A lone tryptophan sits on a strand, flanked by threonines, in the site on the nuclear movement protein nudC from Malassezia. Nearby lie an arginine-bearing turn and a methionine-rich helix, and a three-helix minibinder of 63 residues is modelled across them.

The target, which may be one domain of the protein: MTLDADEYSKLSLDEQNEYDTKQRKQEHAEQAALPYRWSQKLDHVEVNVPVPSGTRARQVQVTFKSKALSVKVNETVFVEGALPKPVKVDECTWTIDGDILSVHLEKANQNEWWPHVVTHHPKIDTSKIAPEDSKLSDLDGETRAMVEKMMMENRQKVCSS

The starting binder: MSYEERAEEMKRQLKILREAGLRKFNKRIARLDRELDDLDDDEEELEELMEEFEDLLEEIRRY

Modelled complex:
């Protein structure tokens, strides 16, 4: 049962706390029932879709459009629908690792939270999202050193030749 | 190193790069990851992917 703002404001403090707890539990249950899990930062959305064990990348079809997403495995739709906000299609991609298909959606507007991934799925309360550290750096010293180490190891691998 | 050992090592390195959050290179990293996942003991194709990966690493290093 969902109360409007006027009805909510008339509740006692204890009644408001009980109502808020019930709403949070319902949101959690709705999100847990989705065929995927998802998270977001200000600049992107990550969607993790369980797929049958042994699924190979060639069995996967992911289509990105500015306001639409389609995810299929062996012609079976796993996620499909309208996005609530536009994405930068050229910067969206996906990978598969074991039995999880991971979809990266690059937001066109990187200053707002999404309430859901597709518009026909249940929303989350975005007013409670805590700001995360979003220090986005294309390359820093640790990353450069890590890359140089990889290159050195790859060139020096006696076993690989 | 055997085919499988080389492929597993490249997969490990690609995962590290994905987790580093290299936004400019994100799609190229993901493409190599998917192509590596699809290989079926093809030594020639693995070597081609490893060469593409070396090129990617060089570009990241110089960026």
């Amino acid at each position: 049962m969902t109360l409007d703002a006027d009805e909510y404001s008339k509740l006692s403090l204890d009644e408001q706390n009980e109502y808020d707890t019930k709403q949070r539990k319902q949101e959690h249950a709705e999100q847990a029932a989705l065929p995927y899990r998802w998270s977001q930062k200000l600049d992107h959305v990550e969607v993790n879709v369980p797929v049958p064990s042994g699924t190979r990348a060639r069995q996967v079809q992911v289509t990105f459009k500015s306001k639409a997403l389609s995810v299929k495995v062996n012609e079976t739709v796993f996620v499909e629908g309208a996005l609530p906000k536009p994405v930068k299609v050229d910067e969206c991609t996906w990978t598969i690792d074991g039995d999880i298909l991971s979809v990266h959606l690059e937001k066109a507007n990187q200053n707002e939270w999404w309430p859901h991934v597709v518009t026909h799925h249940p929303k989350i309360d975005t007013s409670k999202i805590a700001p995360e550290d979003s220090k986005l750096s294309d390359l820093d010293g640790e990353t450069r050193a890590m890359v140089e180490k990889m290159m050195m190891e790859n060139r020096q691998k006696v076993c690989s030749s | 190193m055997s085919y499988e050992e080389r492929a597993e090592e490249m997969k490990r390195q690609l995962k590290i790069l994905r987790e580093a959050g290299l936004r400019k290179f994100n799609k190229r990293i993901a493409r190599l990851d998917r192509e590596l996942d699809d290989l079926d003991d093809d030594e020639e194709e693995l070597e081609e992917l490893m060469e593409e990966f070396e090129d990617l690493l060089e570009e990241i290093r110089r960026y």

All structures and effects here come from computer prediction, and none has been checked by experiment. Every swap is made in the binder, on the running best, which is at first the starting design.

What happens when Q13N and E54D each shorten a side chain? Q13, on helix 1, lies against target M150 and hydrogen-bonds to target N154, while E54, on helix 3, forms a salt bridge with target R155.

Prediction: The modelled interface holds steady, and neither swap is kept. N13 still meets M150, but the hydrogen bond and salt bridge disappear, suggesting that both are dispensable.

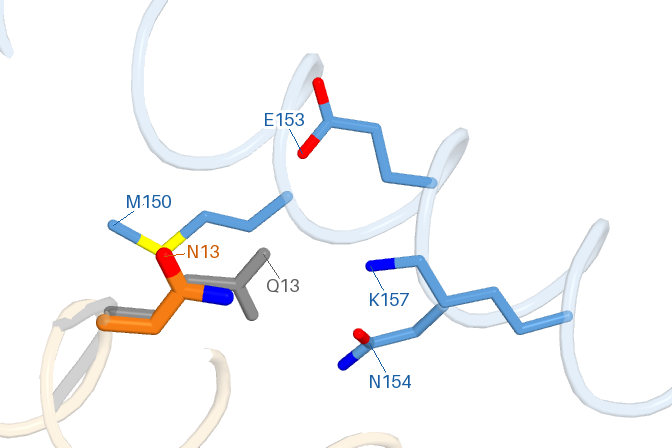
Q13N near target M150 and N154, with the old side chain gray, the new one orange and target residues blue. Here and below, any dashes link polar atoms that lie close in one sampled model; the discussion ignores those that don't recur across predictions.

How does helix 1 take R6Y with E9V? R6 has no stable contact, and E9 pairs with target K157 while sitting near the like-charged target E153.

Prediction: Affinity is computed to stay about level, so both are dropped. Y6 and V9 only graze the target helix. Losing an attraction and a repulsion together may even out.

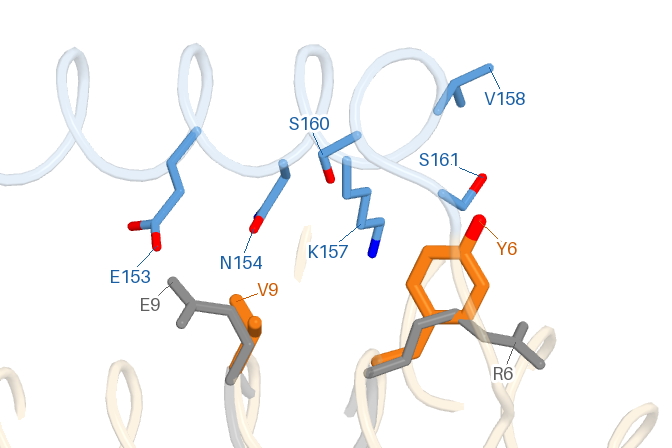
E9V and R6Y beside target E153, N154, K157 and V158.

What about D33T with R61L? D33, on helix 2, brushes target T95 and I96. R61, on helix 3, rests on target E148 and M151, and its backbone hydrogen-bonds to target R144.

Prediction: Predicted affinity increases, and both swaps enter the running best. T33 settles against T95, while L61 keeps the backbone bond and adds packing with target R144 and V147. Uncharged side chains may fit these surfaces more snugly, though neither swap can be credited alone.

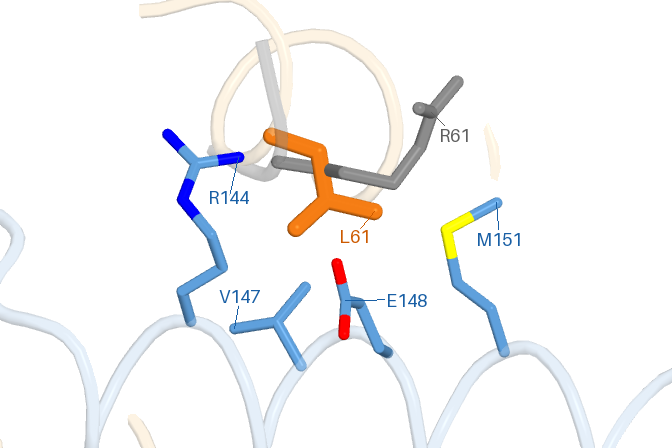
R61L among target R144, V147, E148 and M151.

Does K27V matter on helix 2? The lysine lies along target D90 and T93 and hydrogen-bonds to the backbone of D90.

Prediction: The modelled interface improves, and V27 is carried forward. Valine gives up those contacts to lean on target E91. A compact side chain may suit this spot, but the contacts offer no clear explanation.

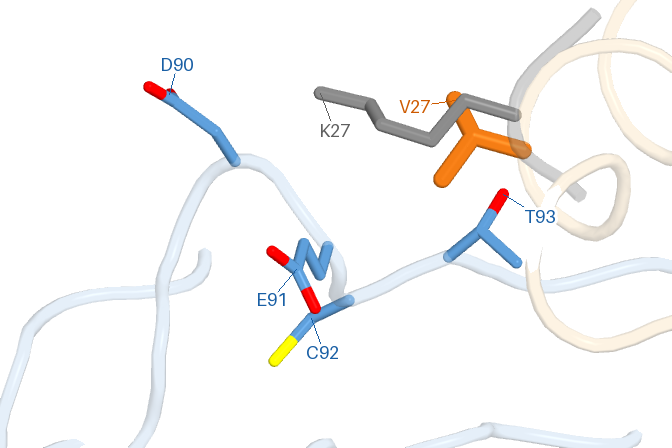
K27V beside target D90, E91 and T93.

What does E9M do, replacing the glutamate that lies between target K157 and E153?

Prediction: Little changes in predicted affinity, and E9 stays. Methionine lies against target N154 and K157, and binder Q13 gains a hydrogen bond to E153. As with valine, the charge here appears optional.

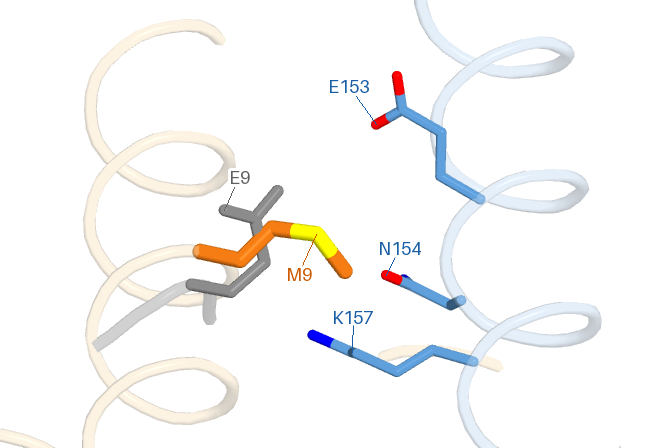
E9M near target E153, N154 and K157.

How does D37N fare at the end of helix 2? The aspartate touches target A57 and hydrogen-bonds to its backbone, while its own backbone bonds to target R56.

Prediction: An increase in predicted affinity brings N37 into the running best. The contacts are the same, so they do not explain the gain. Possibly a neutral amide is easier to bury than a carboxylate.

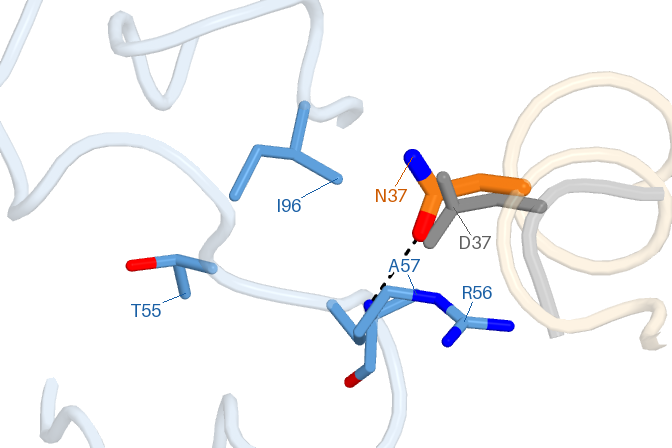
D37N next to target R56 and A57.

What follows from R23Y? This arginine on helix 2 forms salt bridges with target D43 and E106.

Prediction: The modelled interface deteriorates, so R23 remains. Tyrosine merely skims target D138, and binder R18 also loses its bridge to target D97. A neutral ring probably cannot replace a positive charge in this acidic area.

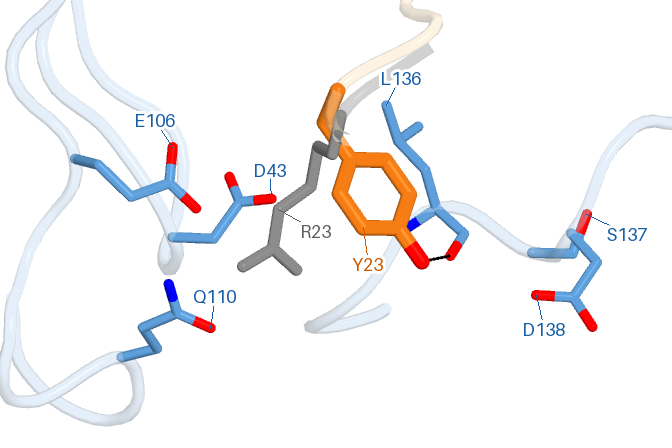
R23Y with target D43, E106 and D138.

And G21D together with R34M? G21, in a loop, makes faint contact with target S137. R34, on helix 2, lies against target A57 and W94 and hydrogen-bonds to target T93 and the W94 backbone.

Prediction: Predicted affinity decreases sharply, and both are discarded. The binder shifts position, D21 finds no lasting partner, and M34 keeps the packing without the hydrogen bonds. Losing those bonds is a plausible cause, but replacing a flexible loop glycine could also contribute.

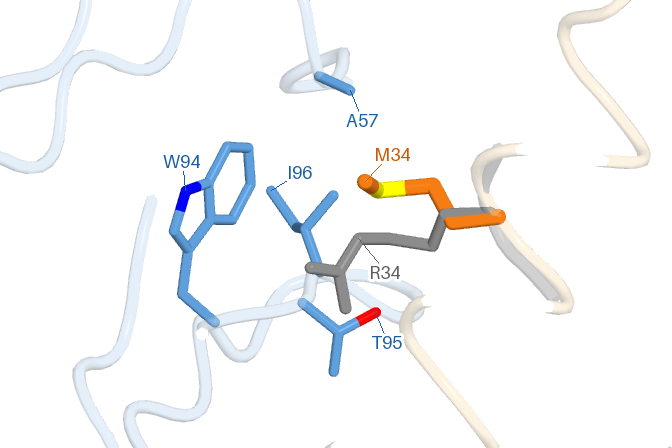
R34M near target A57, W94 and T95, with the old binder laid onto the new pose.

What does A30S make of the spot where alanine, on helix 2, rests on target T93?

Prediction: The modelled interface is essentially unchanged, and A30 stays. Serine adds a hydrogen bond to T93, which may only repay the cost of taking its hydroxyl out of water.

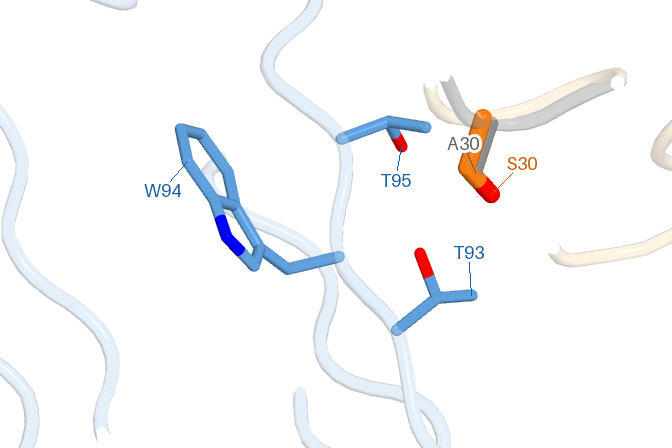
A30S beside target T93, W94 and T95.

How does helix 3 respond to L57H with L61N? Both leucines contact target V147 and M151, with L57 also reaching target M150, and L61 target R144 and E148.

Prediction: There is no clear shift in predicted affinity, and the leucines are retained. H57 hydrogen-bonds to target N154, N61 makes only glancing contact, and binder I60 moves against M151. This rearrangement may compensate for the lost packing.

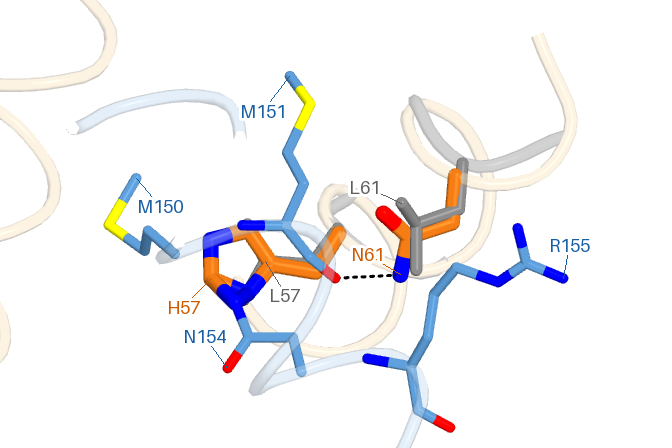
L57H and L61N near target M150, M151, N154 and R155, with the old binder laid onto the new pose.

What if E58R reverses a charge on helix 3? The glutamate touches target M151 and pairs with target R155.

Prediction: The modelled interface neither improves nor deteriorates appreciably, so E58 stays. Arginine keeps the M151 contact but brings like charges together. The pairing with R155 seems to count for little.

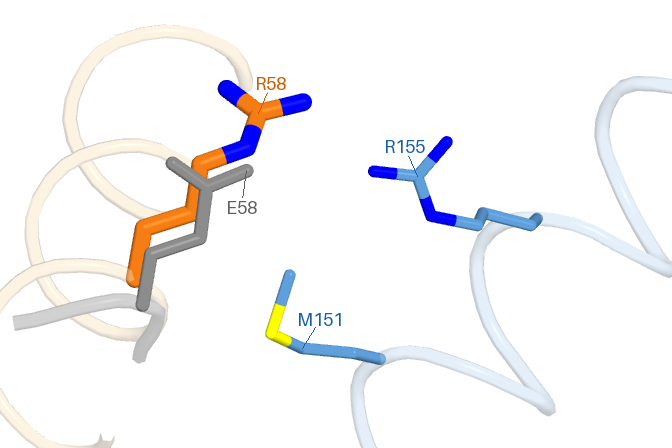
E58R facing target M151 and R155.

What comes of D40L, in the loop after helix 2? The aspartate forms salt bridges with target R56 and R58.

Prediction: A decrease in predicted affinity rules the swap out. Leucine hardly reaches either arginine, and the backbone of binder D38 loses its bond to R56. The negative charge likely secures this loop against the basic turn.

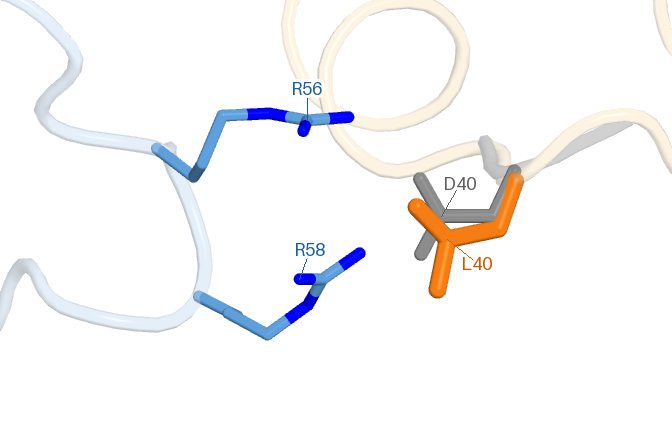
D40L near target R56 and R58.

Where does N26R lead? This asparagine on helix 2 only just reaches target T93 and H104.

Prediction: The modelled interface improves, and R26 joins the running best. Arginine lies across both residues, hydrogen-bonds to H104 and forms a salt bridge with target E106, so its length and charge probably both help. Binder R23 meanwhile trades target D43 for target E91, coming near the like-charged target K88.

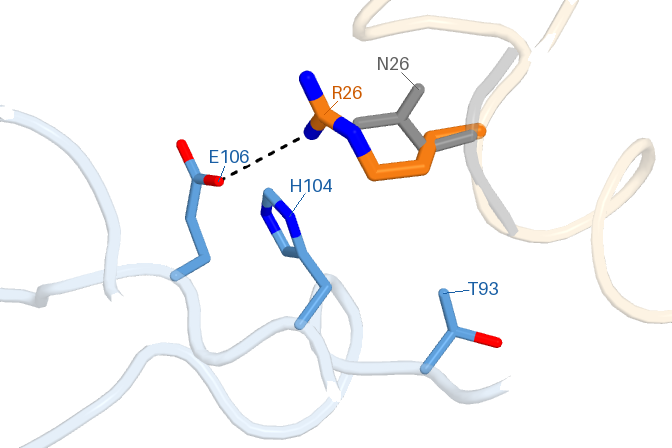
N26R with target T93, H104 and E106.

What happens when V27K puts lysine back in place of the valine touching target E91?

Prediction: Predicted affinity stays much the same, and V27 is retained. Lysine again meets target T93 and the backbone of target D90. Valine's earlier advantage does not reappear, so it may depend on neighbors that have since changed.

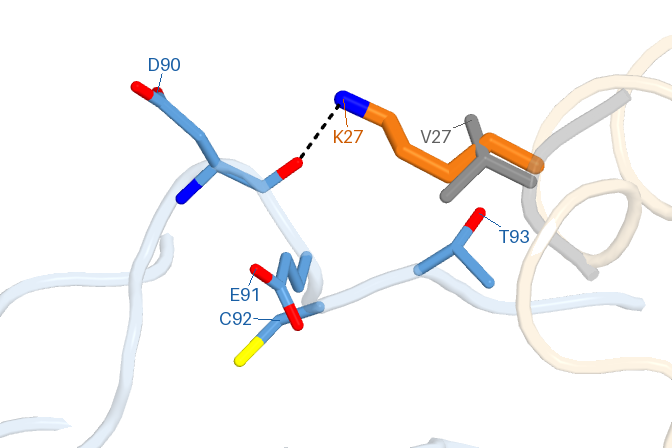
V27K beside target D90, E91 and T93.

How about V27S with D38Q? V27 touches target E91. D38, closing helix 2, hydrogen-bonds with target R56 and the backbones of target A57 and R58, and forms a salt bridge with R58.

Prediction: The modelled interface deteriorates severely, and neither swap is kept. The binder cannot be placed reliably, so no new contacts can be read. Disrupting the D38 network is the likelier cause, although the swaps are not tested separately.

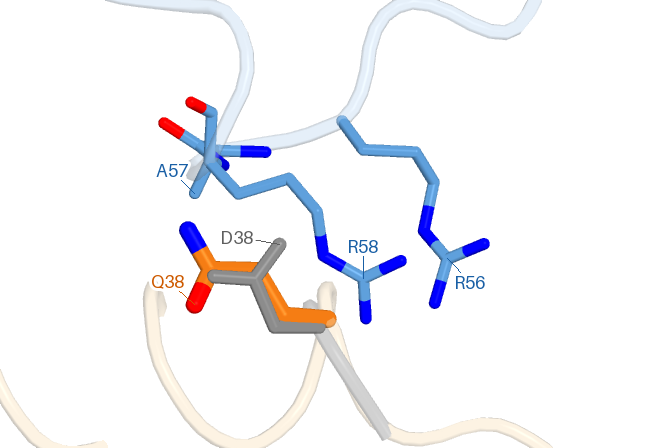
D38Q near target R56, A57 and R58, with the variant laid onto the earlier design's pose.

What do R18F and Y63D bring? R18, on helix 1, contacts target T95 and pairs with target D97, while the terminal Y63 grazes target R144.

Prediction: Computed affinity hardly moves, and both are set aside. F18 keeps the T95 contact without the salt bridge, and D63 remains peripheral. Packing may be enough at position 18.

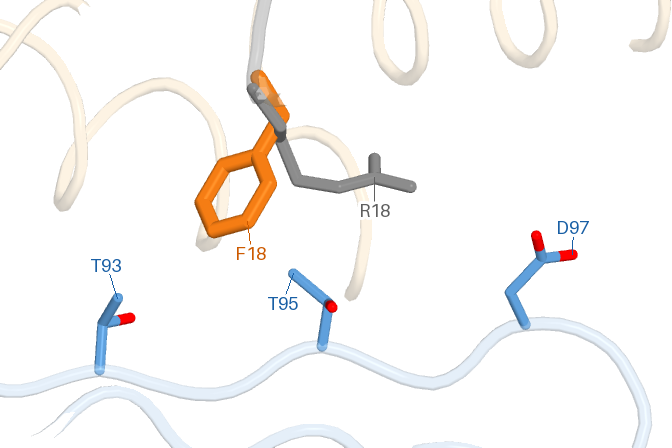
R18F beside target T93, T95 and D97.

What does E54D do alone, shortening the glutamate paired with target R155?

Prediction: The modelled interface is about as before, so E54 remains. This time aspartate keeps the bridge, though binder E9 loses its own to target K157. With the bridge or without it, this swap appears tolerated.

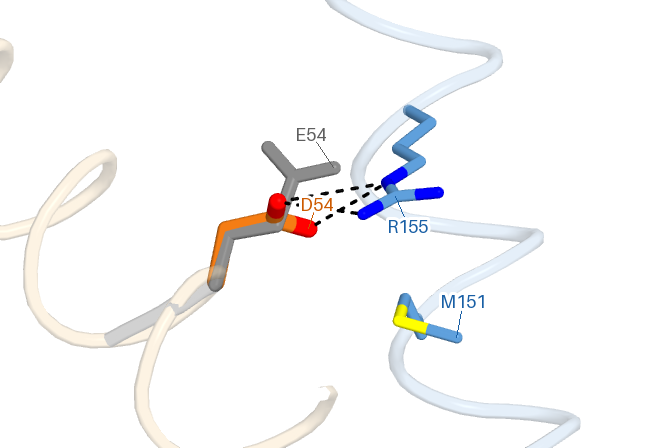
E54D near target M151 and R155.

The overall best carries N26R, K27V, D33T, D37N and R61L, and its predicted affinity is far above that of the start, with a confidently modelled interface.

Its sequence: MSYEERAEEMKRQLKILREAGLRKFRVRIARLTRELNDLDDDEEELEELMEEFEDLLEEILRY

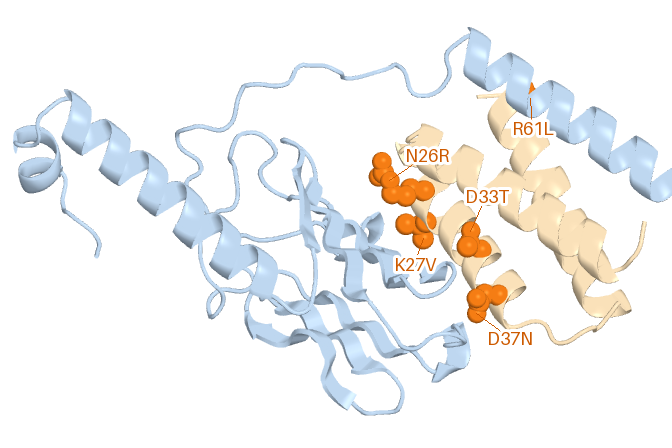
The whole final complex, with the target pale blue, the binder pale orange and side chains that differ from the start as orange spheres.

What does this target want from a binder? The predictions favor polar complementarity along helix 2 and the loop after it. That means arginines at binder positions 23 and 26 toward target E91, H104 and E106, a neutral amide at 37, and aspartate at 40 against target R56 and R58. They also favor keeping R34 on the W94 strand and D38 at the basic turn, though the evidence for each comes from paired swaps.

Small side chains fit at binder positions 30 and 33, and valine or lysine serves at 27. Binder I16, L17, L57, I60 and L61 cover the target's methionine-rich helix, yet polar replacements at 57 and 61 are tolerated together, as are changes at 9, 54 and 58. What the predictions disfavor is giving up the charge at 23 or 40, and the paired swaps that remove R34 or D38.